# Substitutions in a nanobody against phenylacetic acid degradation protein

The target is phenylacetic acid degradation protein: MKKIKQFFATEDLFARHAGIELLEVKPGWAKASMKIEPFHYNGAKTVHGGAIFTLADFTFAVASNSHGTLAMGINTSVSFVKAATKGTLYAEAGEQALNPKLASYLVQITDDNNDVVAIFQGMVYRKNQPLIPADYDALEQV

The starting nanobody, numbered sequentially along its chain, is: QVQLVESGGGLVQVGGSLRLSCVVSGSIEIILNLGWYRQAPGKRREMVADIWLFGSTKYAGSVKGRFTISRDNAKKTSYLQMNNVKPEDTGVYYCRLASVGSYWGQGTQVTVSS

Here is the predicted structure of the unmutated complex.
């Protein structure tokens, strides 16, 4: 898990740009956070749905790739159920089903009050190849 | 129309054990989080334990190692096993359901006596 955590922490440049921090990874499970900043806001001064989606999608990608097999998202949906304006958002992804070719995940986004902000569902296609190439050693130099 | 009913509260001696139950009834399609909160006199309501649909748990530092939250999804019930109770565990314990919105029970009193 350490190698997978390091891979996602450094190689997902969009998530890094959004201020997403990977907190923990286990087989089929991941947790991440995003500290709310002004650049996350929409015109109504609440966290942009796209920012919440990015947090959920990142956490989904980590959880689905946590088995070491390359997995590509093929379908996602998100429901936004509470506005967020300040503090930190937390994403937790859990594996609903794991098959040789397909897997599905539920991601819950919560705020500092432990209230549900969003619910995300995703499905991946699992490729028969490793996530991390054999020559991936640069991250261990940190 | 969602109702949360706590049971199992009462008087317990220091070092003793108590098990709280919370039954969810009414029309709800999915129960994401079930949790327990408590409020001592003159204090704010604080989170004690929370359990997610897929079983991951969260505990207040003051209860780690002593309390265990669990859930039975078929019975729509959460449980809080309180072991090695201390006087500071005294308070009203509230069941919480988090999903689309939050729902609260009416609370059950737990009193720890020496």
């Amino acid at each position: 898990m350490k190698k997978i955590k390091q891979f996602f922490a450094t190689e997902d440049l969009f998530a890094r740009h959004a201020g997403i921090e990977l907190l923990e990874v286990k087989p089929g499970w991941a947790k991440a956070s995003m500290k709310i900043e002004p650049f996350h806001y929409n015109g109504a001064k609440t966290v942009h749905g796209g920012a919440i989606f990015t947090l959920a999608d990142f956490t989904f990608a980590v959880a689905s790739n946590s088995h070491g097999t390359l997995a590509m998202g093929i379908n996602t949906s998100v429901s936004f159920v509470k506005a967020a304006t300040k503090g930190t958002l937390y994403a937790e992804a859990g594996e609903q089903a794991l098959n040789p070719k397909l897997a599905s995940y539920l991601v819950q986004i919560t705020d500092d009050n432990n209230d549900v902000v969003a619910i995300f569902q995703g499905m991946v296609y699992r490729k028969n190849q490793p996530l991390i190439p054999a020559d991936y050693d640069a991250l261990e130099q940190v | 129309q969602v109702q949360l009913v706590e049971s199992g509260g009462g008087l317990v001696q220091v070092g003793g054990s108590l098990r709280l139950s919370c039954v969810v009834s009414g029309s709800i399609e999915i129960i994401l989080n079930l949790g327990w909160y408590r409020q001592a006199p003159g204090k704010r309501r604080e989170m004690v334990a929370d359990i997610w649909l897929f079983g991951s748990t969260k505990y207040a530092g003051s209860v780690k190692g002593r309390f265990t939250i669990s859930r039975d999804n078929a019975k729509k019930t959460s449980y809080l096993q309180m072991n090695n109770v201390k006087p500071e565990d005294t308070g009203v314990y509230y069941c919480r359901l988090a999903s689309v919105g939050s729902y609260w029970g009416q609370g059950t009193q737990v009193t720890v006596s020496s």

Every complex described here is a computed model, and every binding outcome is a prediction rather than a measurement.

## L53P and S56A

The first mutant combines L53P and S56A in the nanobody's CDR2 and is predicted to be severely damaging. In the starting design, L53 only grazes target L106, while S56 hydrogen bonds to target E92. The mutant has no reliable placement on the target. Proline could distort the loop and alanine lacks the bonding hydroxyl, but this pair cannot separate the two effects. The starting design remains the incumbent.

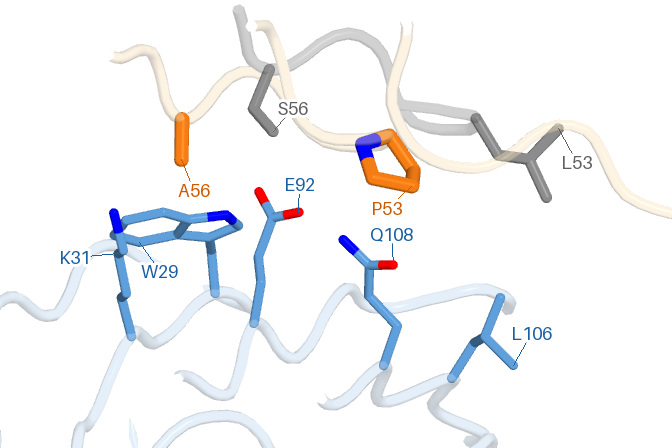
L53P and S56A near target E92, L106 and Q108, with old side chains in gray, new ones in orange and target residues in blue. Only one of the repeated predictions is pictured each time, with dashes for its possible hydrogen bonds; the text goes by what most predictions agree on, which may be fewer bonds.

## E29D and L53R

Pairing E29D in CDR1 with L53R in CDR2 is computed to be unfavorable. Neither glutamate nor aspartate at binder position 29 makes a lasting contact, and R53 brushes target L106 much as leucine does. The contacts do not explain the loss, and both substitutions are set aside.

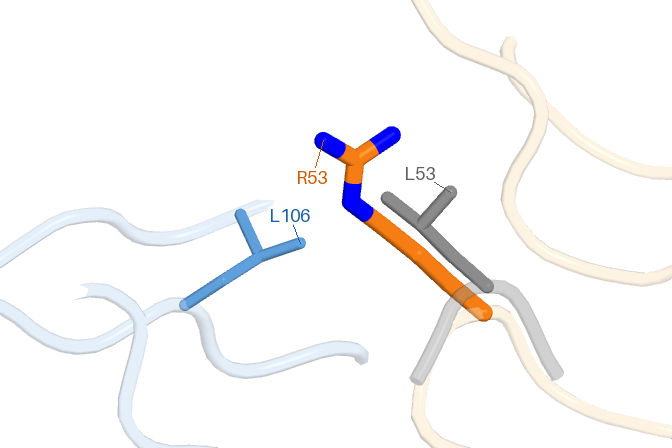
L53R beside target L106.

## W52T, F54Y and R96H

With W52T and F54Y in CDR2 and R96H in CDR3, the modelled interaction gets much weaker. The incumbent's W52 lies across target E92, A93, G94 and Q108 and hydrogen bonds to Q108, while its F54 covers target G94, Q96 and L106. Binder R96 bonds to the backbone of target N114 and forms a salt bridge with D115.

The mutant cannot be placed with confidence and is dropped. Threonine offers little of an indole's surface, and histidine lacks arginine's reach and dependable charge, but no single substitution can be blamed.

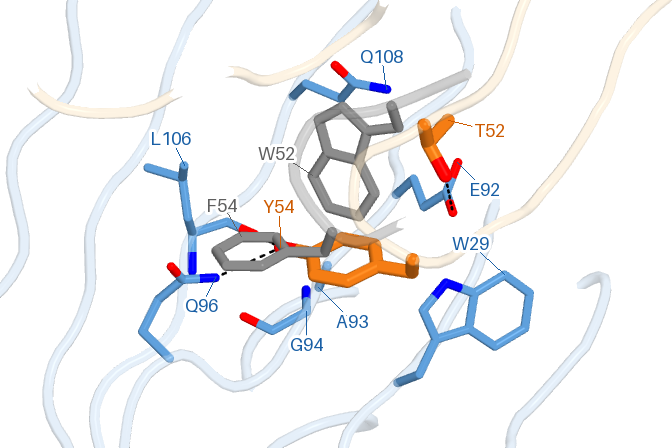
W52T and F54Y with target E92, G94, Q96, L106 and Q108.

## N33L and D50Y

N33L in CDR1, together with D50Y in CDR2, is predicted to impair binding greatly. Binder N33 hydrogen bonds to target Q108, which a leucine side chain cannot do. Binder D50 sits just within reach of target N114, where tyrosine may be too bulky. Either could explain why no convincing complex emerges, and the incumbent stands.

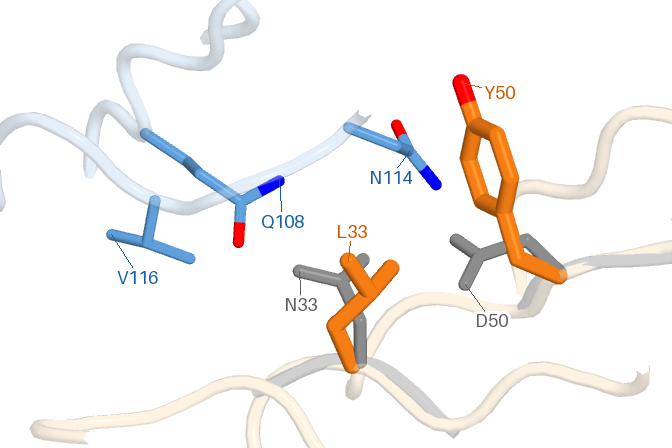
N33L and D50Y superimposed on the incumbent's pose, near target Q108, N114 and V116.

## E29S and S56A

The mutant carrying E29S and S56A is computed to be strongly unfavorable. It has no dependable binding geometry and is not kept. Since binder E29 has no steady partner, suspicion falls on the lost hydrogen bond between binder S56 and target E92, although an indirect effect of E29S remains possible.

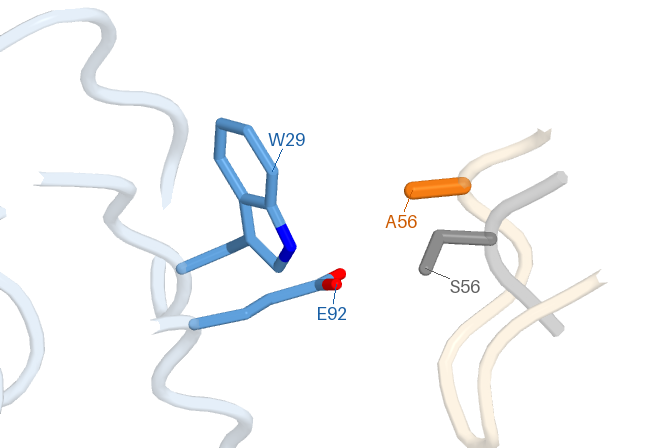
S56A beside target W29 and E92.

## L32Y and F54S

Combining L32Y in CDR1 with F54S in CDR2 makes the modelled interaction far weaker. The incumbent's L32 rests against target V116 and I119, and its F54 against target G94, Q96 and L106. Tyrosine may crowd the first patch, while serine would leave the second largely uncovered. The mutant finds no trustworthy orientation and is discarded.

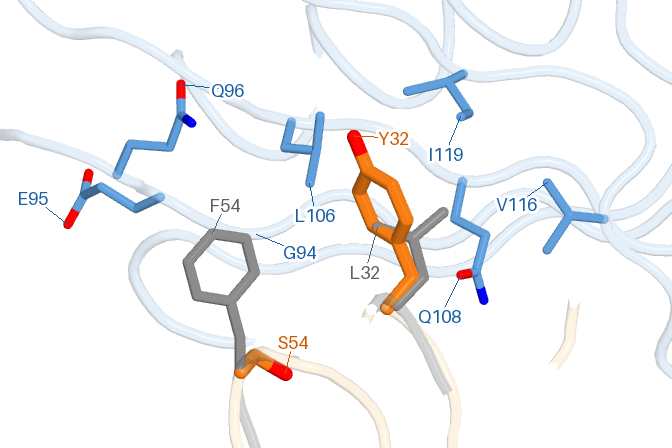
L32Y and F54S overlaid on the incumbent's pose, with target G94, Q96, L106, V116 and I119.

## S56A

On its own, S56A is predicted to be highly damaging. Removing just the hydroxyl leaves the nanobody without a credible pose, so this substitution could account for both earlier losses that include it. The likely reason is that the carboxylate of target E92 needs a hydrogen bond donor as the binder displaces water around it. Serine stays.

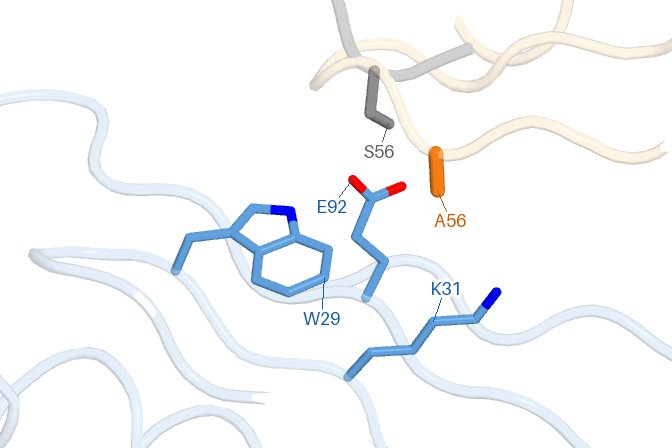
S56A with target W29, K31 and E92.

## D50T

D50T in CDR2 is predicted to be advantageous, and this mutant becomes the incumbent. Threonine, like aspartate, only skims target N114, while binder R96 moves its hydrogen bond from the backbone of target N114 to that of N113. The direct contacts explain little, but a neutral side chain may cost less than a carboxylate to shield from water.

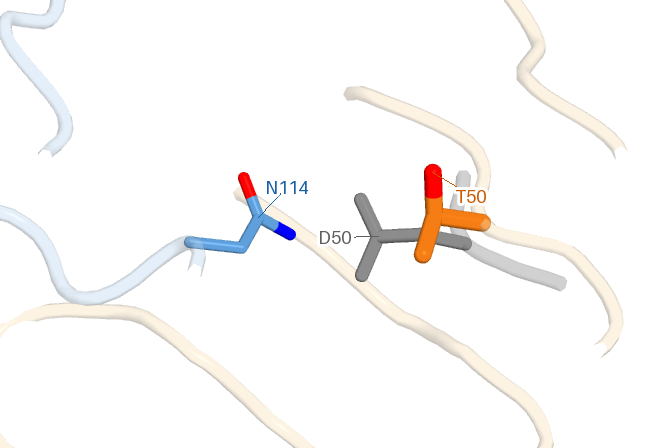
D50T beside target N114.

## K58E

The charge reversal K58E in CDR2 is computed to be very unfavorable. Binder K58 lies close to target K31, so glutamate might seem to turn repulsion into attraction, yet the mutant has no well-defined placement. That contact does not explain the result; perhaps glutamate is unwelcome on a surface that also carries target E92 and D112. Lysine is retained.

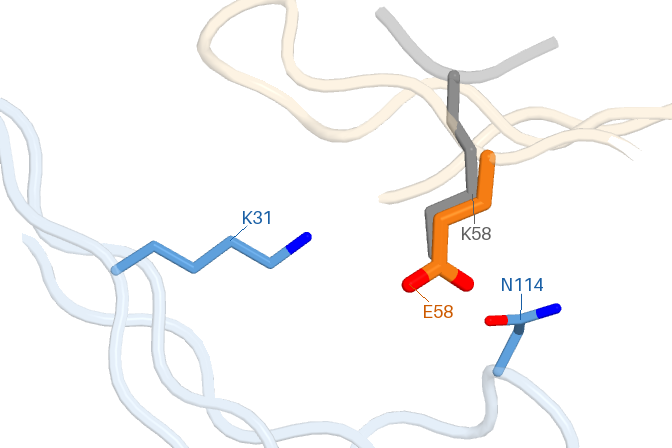
K58E near target K31 and N114.

## W52Y

W52Y is predicted to impair binding. Tyrosine gains a hydrogen bond to target N114, and binder F54 now leans on target E92. However, tryptophan's packing across target E92, A93, G94 and Q108 is lost, along with its bond to Q108. The larger indole probably covers these strands better, and the incumbent keeps it.

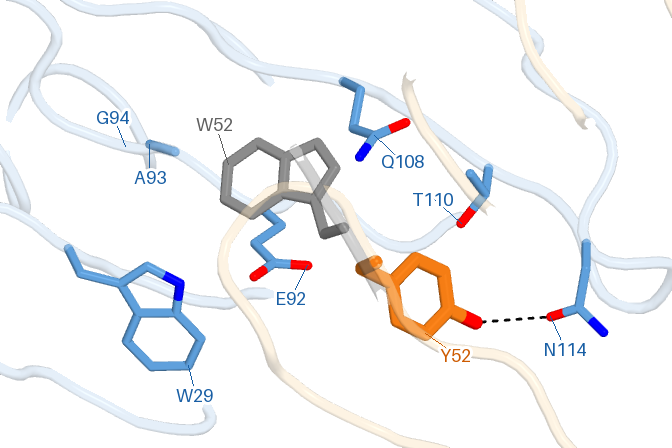
W52Y with target E92, A93, G94, Q108 and N114.

## T50N, L53R and S102T

With T50N and L53R in CDR2 and S102T in CDR3, the modelled interaction gets stronger. Binder N50 settles against target N114, which threonine only skims. Binder position 53 trades its glancing contact with target L106 for a backbone hydrogen bond to Q108, while position 102 stays at the fringe of target D115.

All three pass into the new incumbent, and none can be credited alone. L53R also appears in an earlier losing pair, so arginine itself need not be the source of the gain.

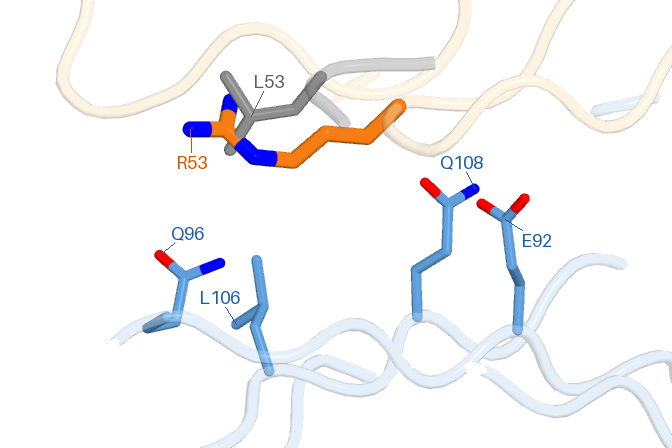
L53R with target E92, Q96, L106 and Q108.

## R53L, S56D and A98V

The combination of R53L and S56D in CDR2 with A98V in CDR3 is predicted to be severely damaging. The incumbent's R53 has its backbone bond to target Q108, and its S56 now rests on target K31 and holds E92 through both backbone and side-chain hydrogen bonds. Binder A98 lightly contacts target N114, D115 and V116.

The mutant yields no reliable complex and is rejected. Repulsion between the new aspartate and target E92 is a plausible cause, though the other substitutions may contribute.

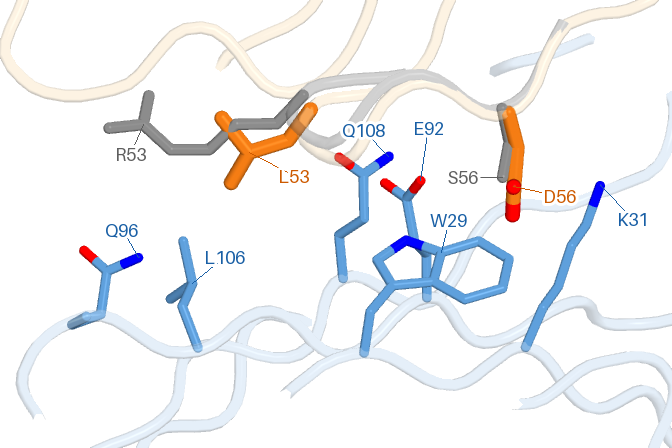
R53L and S56D superimposed on the incumbent's pose, near target K31, E92, L106 and Q108.

## G55Y, S56G and S99T

G55Y and S56G in CDR2, joined by S99T in CDR3, are computed to be strongly unfavorable. Binder G55 and S99 make only marginal contacts, with target E92 and V116 respectively. Glycine at 56 again removes the hydroxyl that engages target E92, and tyrosine at 55 may strain the loop. No convincing pose remains to distinguish these effects, and the incumbent is unchanged.

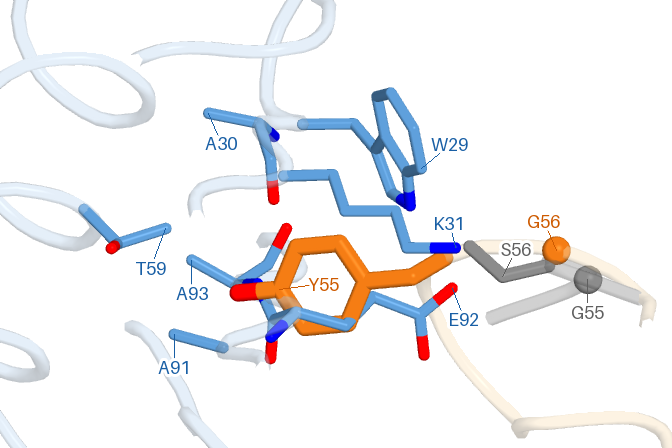
G55Y and S56G overlaid on the incumbent's pose, with target W29, K31 and E92.

## R96T and S99R

Together, R96T and S99R in CDR3 are predicted to improve binding, and both are carried forward. Binder R96 bonds to the backbones of target N113 and N114 and pairs with D115, whereas T96 has no persistent partner. Binder R99 brushes target Q108 as well as the V116 that serine grazes.

The nanobody also shifts on the target. Its L32 leaves target V116 and I119 for E92 and G94, and its N33 exchanges the bond to target Q108 for a backbone hydrogen bond to E92. The gain may come from this new seating, though which substitution drives it is unresolved.

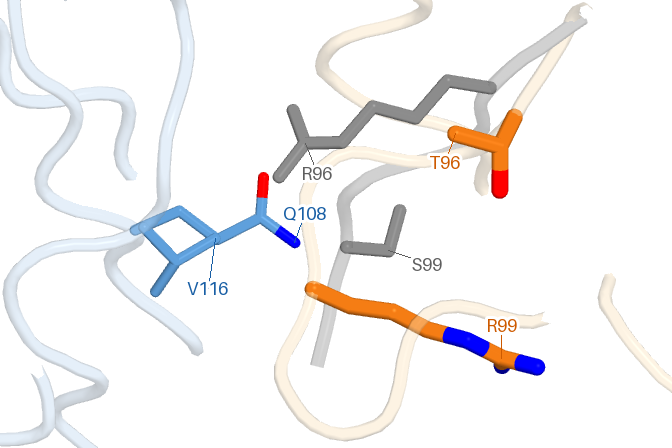
R96T and S99R with target Q108 and V116, the previous binder superimposed on the new pose.

## N50D and W52S

After N50D and W52S in CDR2, the modelled interaction gets much weaker. The incumbent's N50 sits against target N114, and its W52 now covers target K31, Y90 and E92. Serine gives up that broad surface, and aspartate restores a charge whose removal helped earlier. Both probably contribute, but the mutant cannot be reliably positioned and is dropped.

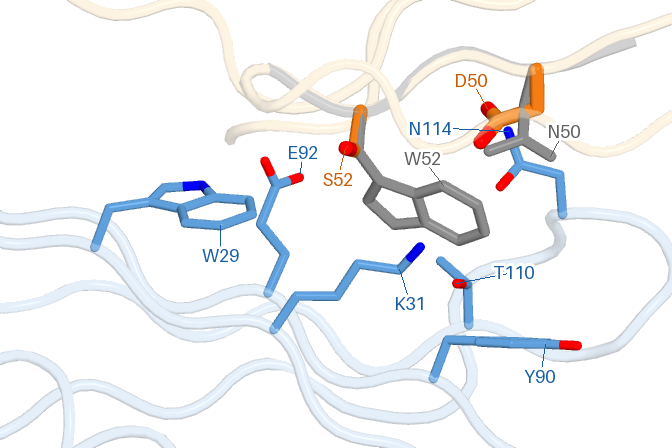
N50D and W52S overlaid on the incumbent's pose, near target K31, Y90, E92 and N114.

## The final design and what this target wants

The best design carries D50N, L53R, R96T, S99R and S102T. It is predicted to bind far better than the start, with moderate confidence in its interface.

Its sequence is: QVQLVESGGGLVQVGGSLRLSCVVSGSIEIILNLGWYRQAPGKRREMVANIWRFGSTKYAGSVKGRFTISRDNAKKTSYLQMNNVKPEDTGVYYCTLARVGTYWGQGTQVTVSS

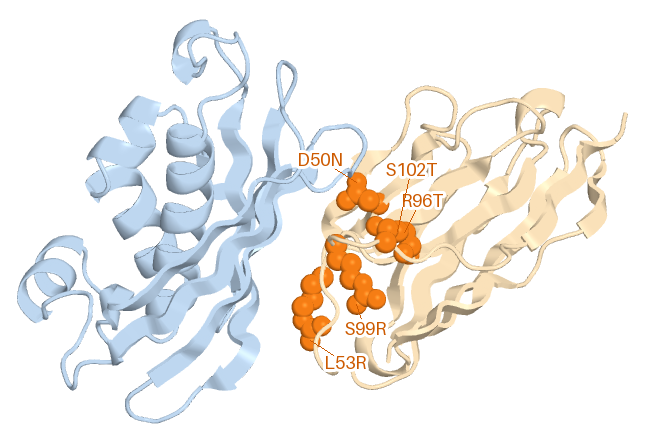
The final complex, with the target in pale blue, the binder in pale orange and the side chains that differ from the start as orange spheres.

The predictions favor a binder that covers the strands around target E92, chiefly with CDR2. Single substitutions give the firmest guidance. Binder position 52 prefers a broad tryptophan, which ends up on target K31, Y90 and E92. Position 56 calls for a small hydroxyl side chain, bonding to target E92 in the earlier pose and K31 in the final one. Position 58 favors lysine over glutamate, and finally lies against target Y90 with a salt bridge to D112. Position 50 does best with a modest, neutral polar residue beside target N114.

The final model also suggests keeping hydrophobic side chains at binder L32, on target E92, G94 and Q108; at F54, on target K26 and W29; and at V100, on target V81 and I119. Polar binder residues N33 and Y37 hydrogen bond to target N114. These roles are not tested individually.

The predictions disfavor shrinking binder W52, removing the S56 hydroxyl, and placing acidic residues at 50, 58 and probably 56. The salt bridge to target D115 appears dispensable when the nanobody can settle into another pose.